Client: The target is a bacterial DUF3253 domain-containing protein, with this sequence: MPDDKIEIENINTPGRAGRVNRGKYLAMRDALLAVLPDRAPGLTVADAKQALLPRLPEELFPGGSTAGWWLKAVQLDLEAKGRIRRAALKPLHLYRVAD
The starting nanobody, numbered sequentially along its chain, is: QVQLQESGGGLVQAGDSLRLSCAASGRIGRIISMGWFRQAPGKEREFVAASDTGTSYADSVKGRFTISRNNAKNTVYLQMNSLKPEDTAVYYCVAEVMLYDDSGLYFDVSNYWGQGTQVTVSS

The predicted pose of the binder on its target:
Amino acid sequence: MPDDKIEIENINTPGRAGRVNRGKYLAMRDALLAVLPDRAPGLTVADAKQALLPRLPEELFPGGSTAGWWLKAVQLDLEAKGRIRRAALKPLHLYRVAD
Amino acid sequence: QVQLQESGGGLVQAGDSLRLSCAASGRIGRIISMGWFRQAPGKEREFVAASDTGTSYADSVKGRFTISRNNAKNTVYLQMNSLKPEDTAVYYCVAEVMLYDDSGLYFDVSNYWGQGTQVTVSS
Repeated sequence: MPDDKIEIENINTPGRAGRVNRGKYLAMRDALLAVLPDRAPGLTVADAKQALLPRLPEELFPGGSTAGWWLKAVQLDLEAKGRIRRAALKPLHLYRVAD
Repeated sequence: QVQLQESGGGLVQAGDSLRLSCAASGRIGRIISMGWFRQAPGKEREFVAASDTGTSYADSVKGRFTISRNNAKNTVYLQMNSLKPEDTAVYYCVAEVMLYDDSGLYFDVSNYWGQGTQVTVSS
């Protein structure tokens, strides 16, 4: 059965939307927001991925599979919505925008 | 709209090797990952291995099983070495696939499953 879907945006391609599994999206979003600092410069994408892997439900991300794709998808959506930002460093760093 | 076809299952002795294959066909946009699950009689389906940008394995198969992909053929392989009776199961191929609409401005990500192939390991 197809799972319930949620629409996501992409800060790099305004106007291009996707429909993705809501459960996997929300699990990745919650894990990413839990590990990102609330001030610049934050964490590299690689360090954020390493930190969030243990927070992912095994039944949704078995063995951490697909976590890289879902992290990127969630990152770009949250950036489009203003929930996280990039710090202009190499490699790229991410941090949360405080509510 | 995407079909997965597994092959390579069979009956083998403990200590033997088998190689499973799974080819994806149909309307294939972009494959995010391909992988394998298995279900033994009376047990829940469990994760075996996945290939996306890297590889992932269940602890019970690490060092014995190897997943690989041929992206040009949309095919994933599972090399199973040092097989044990507890590896007996139906092995299912899975693919997570991104499909685009006709305009290419919208996409949908869904999982597709094969019908499974039986692997039986006798002692």

Consultant: All structures and binding effects here are predictions from computer-built interfaces, not measurements.

Client: What does the first trial, I32F, S56D and Y106F, do to the binder?

Consultant: The predicted effect is strongly negative, and the variant cannot be placed reliably. In the starting design, Ile32 in CDR1 rests against the target's Trp69, and Ser56 in CDR2 hydrogen-bonds to the backbone of target Gly63. Tyr106 in CDR3 lies along the target's Ala17–Arg19 strand and hydrogen-bonds to Arg19. Phenylalanine lacks tyrosine's hydroxyl, but added bulk at 32 or charge at 56 could matter as much. The starting design remains the reference.

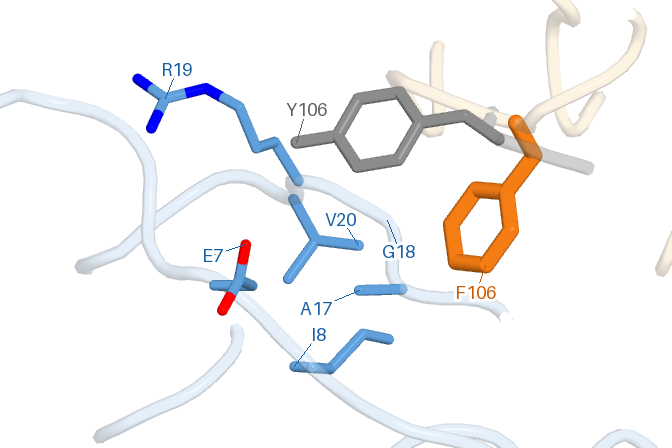
Y106F beside target Glu7, Ile8 and Ala17–Val20, with the old side chain gray, the new one orange and target residues blue. Here and below, any dashes link polar atoms that lie close in one sampled model; the discussion ignores those that don't recur across predictions.

Client: What about A50L, D108W and V109I?

Consultant: Their predicted effect is also strongly negative. Leu50 makes fuller contact with target Ser65, and Ile109 keeps valine's contacts, including those with target Val20 and Trp69. Trp108 still lies against target Arg19 but cannot form aspartate's salt bridges to it and to Lys5. The binder's Ser110 loses its hydrogen bond to Lys5 as well. Leaving these basic residues with fewer partners is a plausible cause.

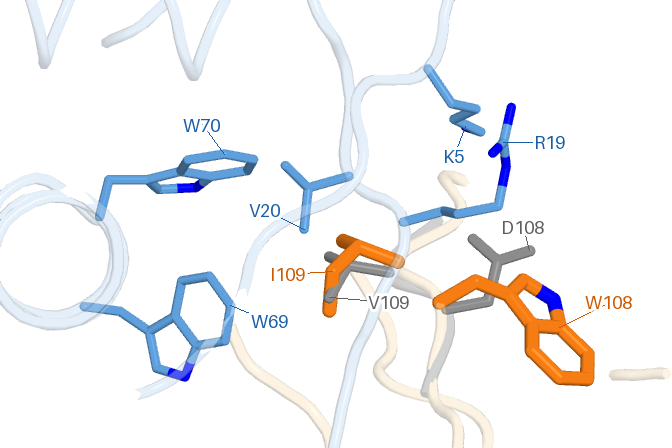
V109I and D108W with target Lys5, Arg19, Val20, Trp69 and Trp70.

Client: Next come S33Q, A50T and V109Q.

Consultant: The predicted effect is sharply negative, with no dependable binding arrangement. The binder's Ser33 and Ala50 only graze target Thr66 and Ser65, respectively, while Val109 meets Val20 and Trp69 and forms backbone hydrogen bonds to Lys5 and Arg19. All the replacements are larger, so crowding is possible, but I cannot say where.

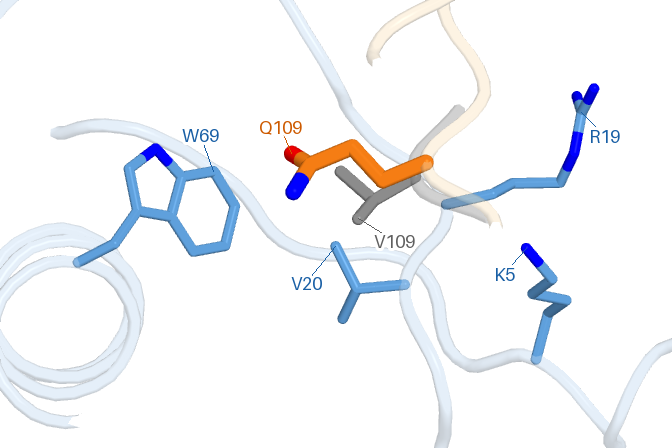
V109Q, laid onto the earlier design's pose, with target Lys5, Arg19, Val20 and Trp69.

Client: How do Y106S and V109I fare?

Consultant: Here too the predicted effect is strongly negative, and the docking is uncertain. Serine is far too small to cover the target's Ala17–Arg19 as Tyr106 does. Since Ile109 preserved valine's contacts in the second trial, the missing ring is the likelier cause, though both variants containing that isoleucine fare badly.

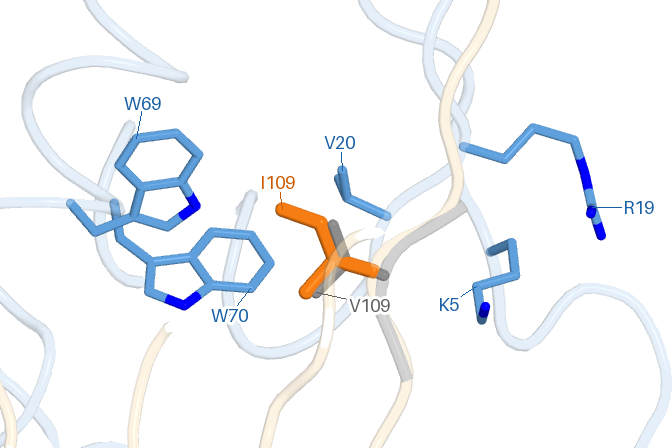
V109I with target Lys5, Arg19, Val20, Trp69 and Trp70.

Client: And S56E, F107L and D108M?

Consultant: They have a large negative predicted effect and leave the binder's position unresolved. The reference's Phe107 contacts target Ile8, Ala17 and Gly18, while its backbone pairs with Ala17 and Arg19 like a neighboring strand. Leucine offers less surface, and methionine removes Asp108's charge, so both may loosen this segment. Glu56 also replaces the serine that bonds to target Gly63.

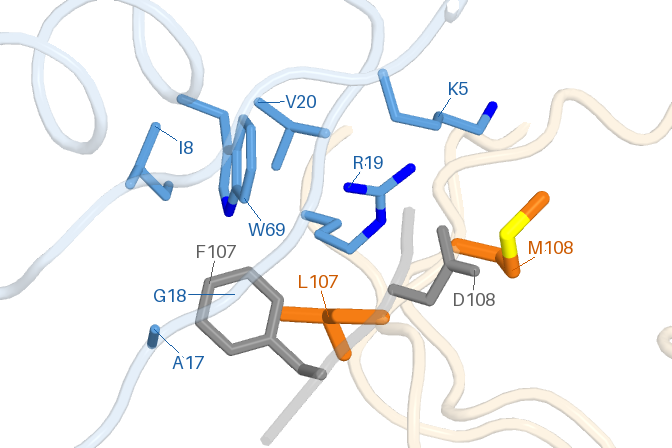
F107L and D108M with target Lys5, Ile8, Ala17–Val20 and Trp69.

Client: What happens with D52L and V109M?

Consultant: The predicted effect is strongly negative. The binder sits differently, and Leu52 finds no lasting partner where Asp52 hydrogen-bonded to the backbone of target Thr66. Met109 reaches target Thr66, Trp69 and Trp70 but gives up the backbone bonds to Lys5 and Arg19. The binder's Phe107 also loses its bond to Ala17, and Ile32 leaves Trp69. The new contacts apparently do not make up for the disrupted strand pairing.

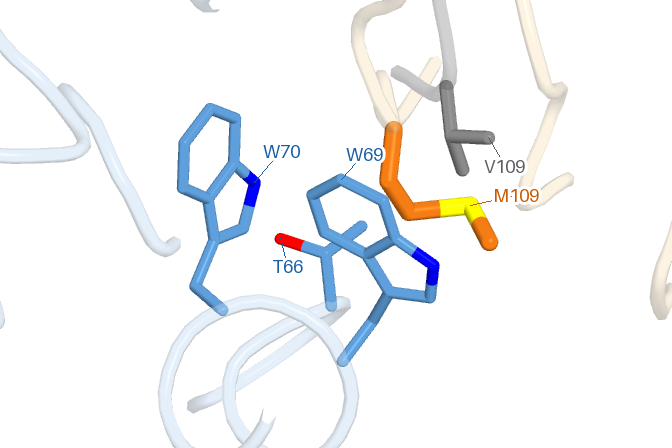
V109M with target Thr66, Trp69 and Trp70, the old binder laid onto the new pose.

Client: What do S56R, L105R and N111D do?

Consultant: Their predicted effect is positive, and this variant becomes the reference. Asp111 forms a salt bridge with the target's helical Lys24, where asparagine had no regular partner. Arg56 trades the bond to target Gly63 for contact with Ser65, and Arg105 keeps the backbone bond to Ala17. The binder's Glu96 gains contact with Trp70, while Tyr106 loses some strand contact and Gly104 its bond to Arg16. The new charge pair is an attractive explanation, but it is not isolated.

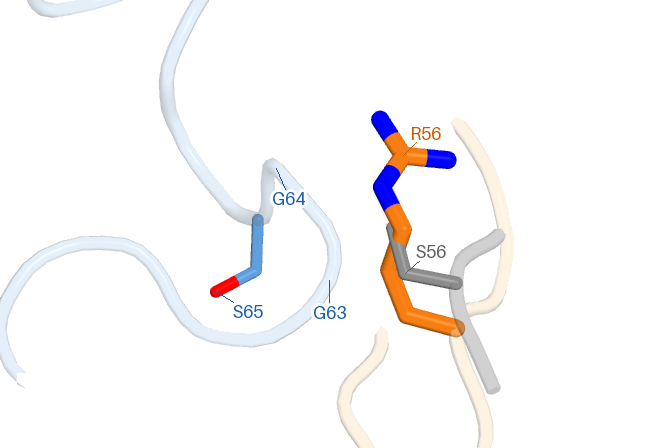
S56R beside target Gly63, Gly64 and Ser65.

Client: From there, what about R56S, M98R and R105P?

Consultant: The predicted effect is negative. Ser56 only brushes the target loop around Ser65, and Arg98 loses methionine's nonpolar contact with target Trp69. Proline has no backbone NH to donate, which may explain why position 105 no longer bonds to target Ala17. The binder's Phe107 also leaves Ile8. With losses at every changed site, this does not show what Arg56 alone is worth.

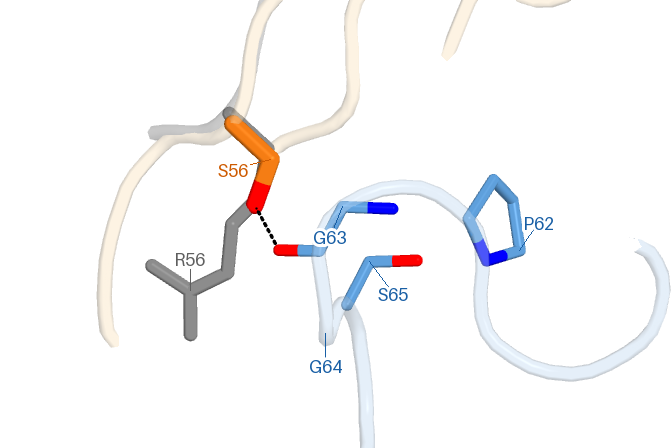
R56S beside the target's Pro62–Ser65 loop.

Client: How about D52E and S110A?

Consultant: The predicted effect is heavily negative, and no trustworthy complex emerges. Glutamate keeps Asp52's charge, but its extra carbon may misplace the group that bonds to the backbone of target Thr66. Alanine removes the Ser110 hydroxyl, which can bond to target Lys5. Either could contribute.

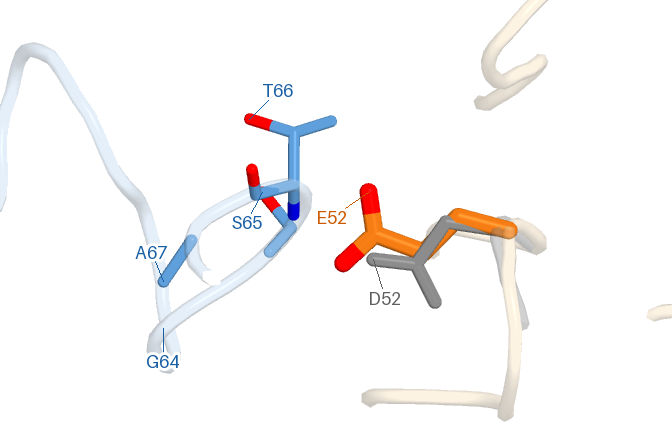
D52E, laid onto the earlier design's pose, with target Gly64, Ser65, Thr66 and Ala67.

Client: Next are I32S, S110V and D111F.

Consultant: Again the predicted effect is strongly negative, without a settled placement. Serine offers target Trp69 much less nonpolar surface than Ile32 does. Val110 and Phe111 put hydrocarbon where the reference has a hydrogen bond to target Lys5 and a salt bridge to Lys24. Each seems a poor chemical match for its neighbor.

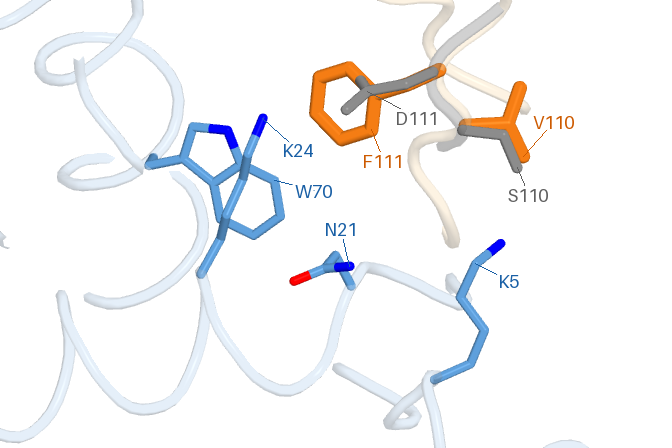
D111F and S110V, laid onto the earlier design's pose, with target Lys5, Asn21, Lys24 and Trp70.

Client: What is the result of Y106R and F107K?

Consultant: A strongly negative predicted effect, with the binding geometry left unclear. In the reference, Tyr106 touches target Ala17, and Phe107 covers Ile8, Ala17 and Gly18. The substitutions replace these rings with flexible, positive side chains near the target's Arg16 and Arg19, so both lost packing and repulsion are plausible.

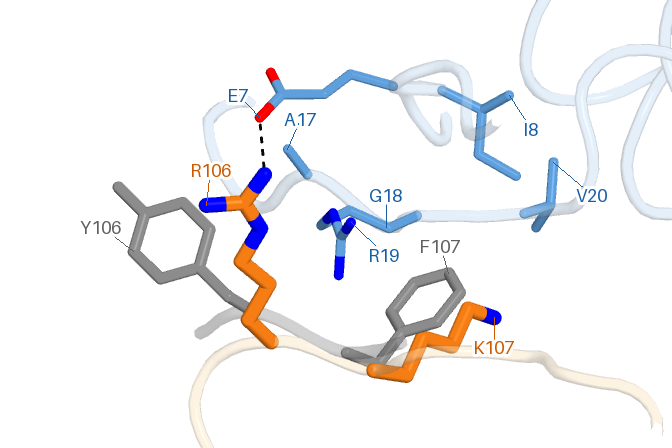
F107K and Y106R with target Glu7, Ile8 and Ala17–Val20.

Client: And D108E with V109Q?

Consultant: The predicted effect is positive, making this the reference. Glu108 keeps the salt bridge to target Lys5 and lies against both Lys5 and Arg19, although the Arg19 bridge is gone. Gln109 retains valine's contacts, reaches target Trp70 and hydrogen-bonds to the backbone of Asn21. The binder's Ile32, Tyr106 and Phe107 also gain contacts. Glutamine's length and polar tip seem to fit, so the third trial's result may owe more to its other substitutions.

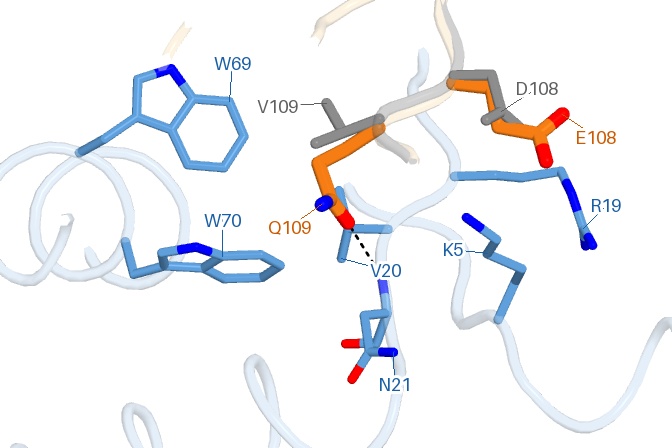
V109Q and D108E with target Lys5, Arg19–Asn21, Trp69 and Trp70.

Client: What follows from Q109E and D111E?

Consultant: Another positive predicted effect, and the reference moves to this variant. Glu109 keeps glutamine's contacts and adds a salt bridge to target Lys5. Meanwhile, Glu111 only grazes target Lys24, losing aspartate's bridge, and the binder's Ser110 stops bonding to Lys5. The added charge at 109 may outweigh those losses, though the substitutions are not tested separately.

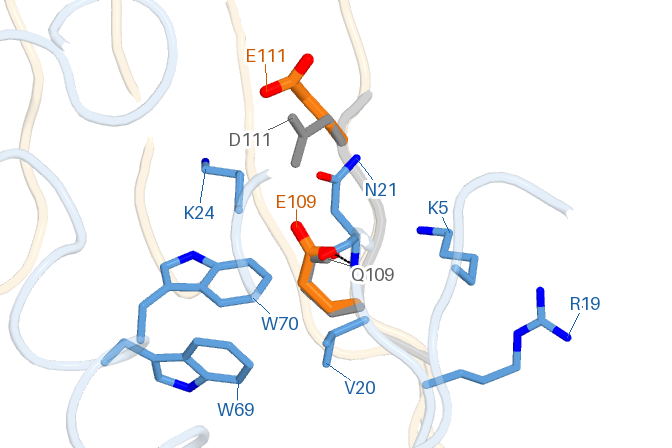
Q109E and D111E with target Lys5, Arg19–Asn21, Lys24, Trp69 and Trp70.

Client: How do R56Y and Y106L compare with that?

Consultant: Their predicted effect is strongly negative. Tyr56 lies along target Gly63–Ser65 and removes a positive charge near Lys49, which looks harmless. But the reference's Tyr106 now covers target Arg16–Arg19 and hydrogen-bonds to Glu7 and Arg16, whereas leucine makes only glancing contacts. The binder's Phe107 also pulls away from Ala17 and Gly18. This suggests that the tyrosine helps seat its neighbor.

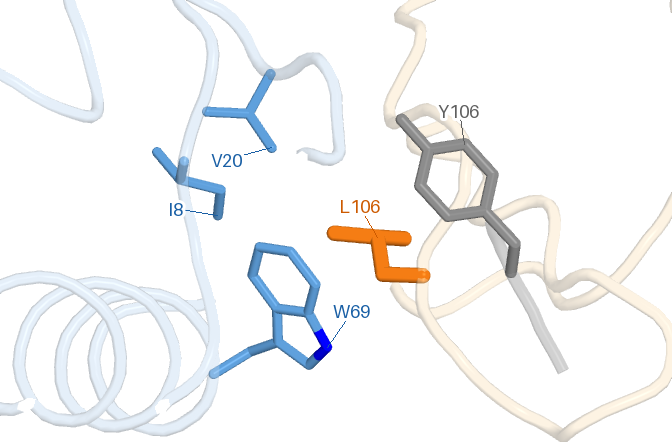
Y106L with target Ile8, Val20 and Trp69, the old binder laid onto the new pose.

Client: What about F107D and E108Y?

Consultant: The predicted effect is negative by a wide margin. Asp107 keeps the backbone pairing and gains a salt bridge to target Arg16, but loses the ring's contacts with Ala17, Gly18, Val20 and Trp69. Tyr108 touches target Arg19 but cannot bridge to Lys5, and the binder's Glu109 slips off Trp69. The new charge pair seems too little compensation.

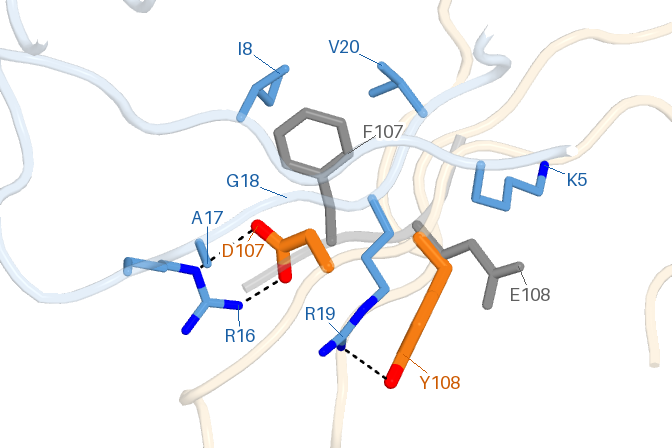
F107D and E108Y with target Lys5, Ile8 and Arg16–Val20.

Client: And Y106D, F107Q and E108Q?

Consultant: They give a strongly negative predicted effect, and the complex cannot be modelled with confidence. The binder loses the rings that cover the target's Arg16–Val20 stretch, along with the Glu108 charge that pairs with Lys5. Smaller polar groups probably cannot replace that broad contact.

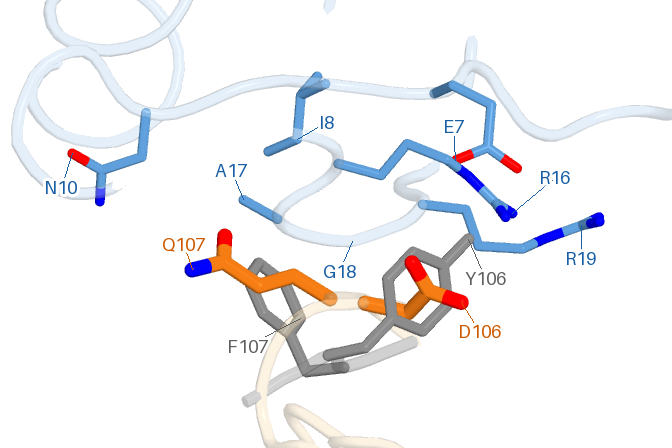
F107Q and Y106D, laid onto the earlier design's pose, with target Glu7, Ile8, Asn10 and Arg16–Arg19.

Client: What do E96L and E111Q bring?

Consultant: The predicted effect is strongly negative. Glu96 in CDR3 forms a salt bridge with target Lys24 and a hydrogen bond with Trp70, whereas leucine only contacts Thr66. Gln111 does hydrogen-bond to Lys24, but the binder moves, and its Tyr106 loses the bond to target Glu7. Removing both acids near Lys24 probably costs an anchor, with Glu96 the better-connected of the two.

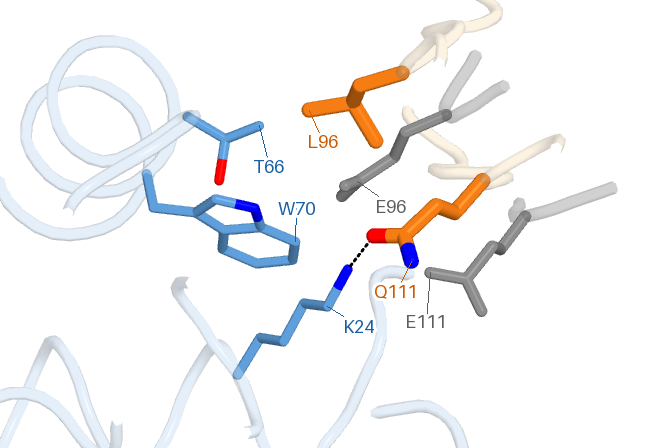
E96L and E111Q with target Lys24, Thr66 and Trp70.

Client: How do I32N, Y106E and F107Y turn out?

Consultant: For these the predicted effect is negative. Asn32 stays against target Trp69 and hydrogen-bonds to it, but leaves Thr66. Glu106 holds none of tyrosine's contacts. Tyr107 picks up a bond to target Glu7 and covers Ala17–Arg19, while losing Val20, Trp69 and the backbone bond to Ala17. The binder's framework gains contacts, but its Asp52 loses the Thr66 bond. The ring at 107 may partly stand in for the one missing at 106.

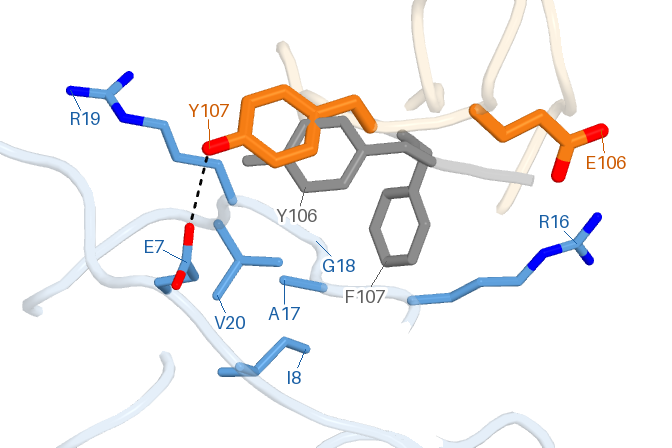
F107Y and Y106E with target Glu7, Ile8 and Arg16–Val20.

Client: What about Y106L with E109R?

Consultant: The predicted effect is strongly negative, and the binder has no reliable placement. Leucine again removes the ring and hydroxyl that engage the target's Arg16–Arg19 and Glu7. Arginine reverses the charge of Glu109, which could turn attraction to target Lys5 into repulsion. The reference stands.

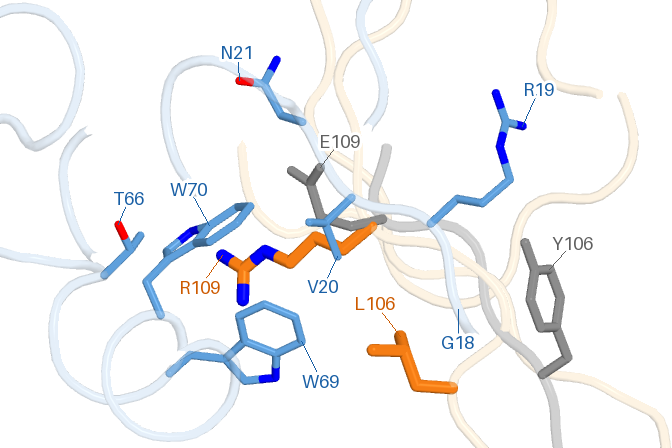
E109R and Y106L with target Gly18–Asn21, Thr66, Trp69 and Trp70.

Client: Which design is best overall?

Consultant: The one from the thirteenth trial, carrying S56R, L105R, D108E, V109E and N111E relative to the start. Its predicted binding is far better than the starting design's, and its interface is modelled with confidence. Its sequence is: QVQLQESGGGLVQAGDSLRLSCAASGRIGRIISMGWFRQAPGKEREFVAASDTGTRYADSVKGRFTISRNNAKNTVYLQMNSLKPEDTAVYYCVAEVMLYDDSGRYFEESEYWGQGTQVTVSS

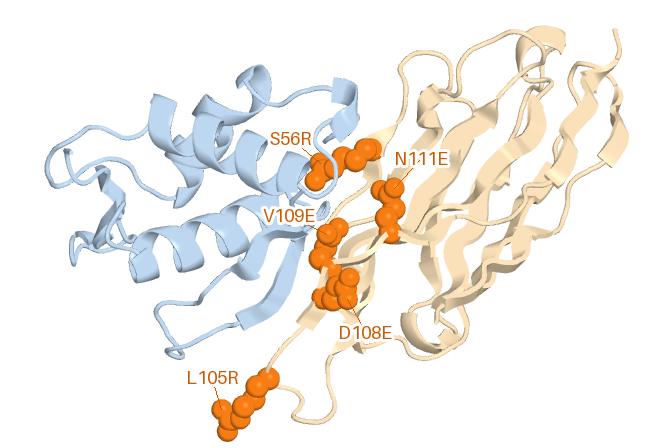
The whole final complex, with the target pale blue, the binder pale orange and side chains that differ from the start as orange spheres.

Client: What does this target want from a binder?

Consultant: Every trial combines substitutions, so preferences at single positions are inferences. The predictions favor a CDR3 whose backbone pairs with target Ala17 and Arg19, with Tyr106 and Phe107 covering that strand. They favor an acid at 108 beside Lys5, and glutamate at 109, which pairs with Lys5, bonds to Asn21 and lies against Val20, Trp69 and Trp70.

Around that core, they favor keeping the binder's Glu96 for target Lys24 and Trp70, nonpolar Ile32 and Met98 against Trp69, and the short Asp52 for the Thr66 backbone. The framework's Phe47 rests on target Pro62. The case for Arg56, Arg105 and Glu111 is less clear, and Arg56 sits near the like-charged target Lys49.

The predictions argue against removing the rings at 106 and 107, neutralizing the acids at 96 or 108, and placing positive charge beside the target's Lys5, Arg16 or Arg19. Even conservative changes at 52 or 106 deserve caution.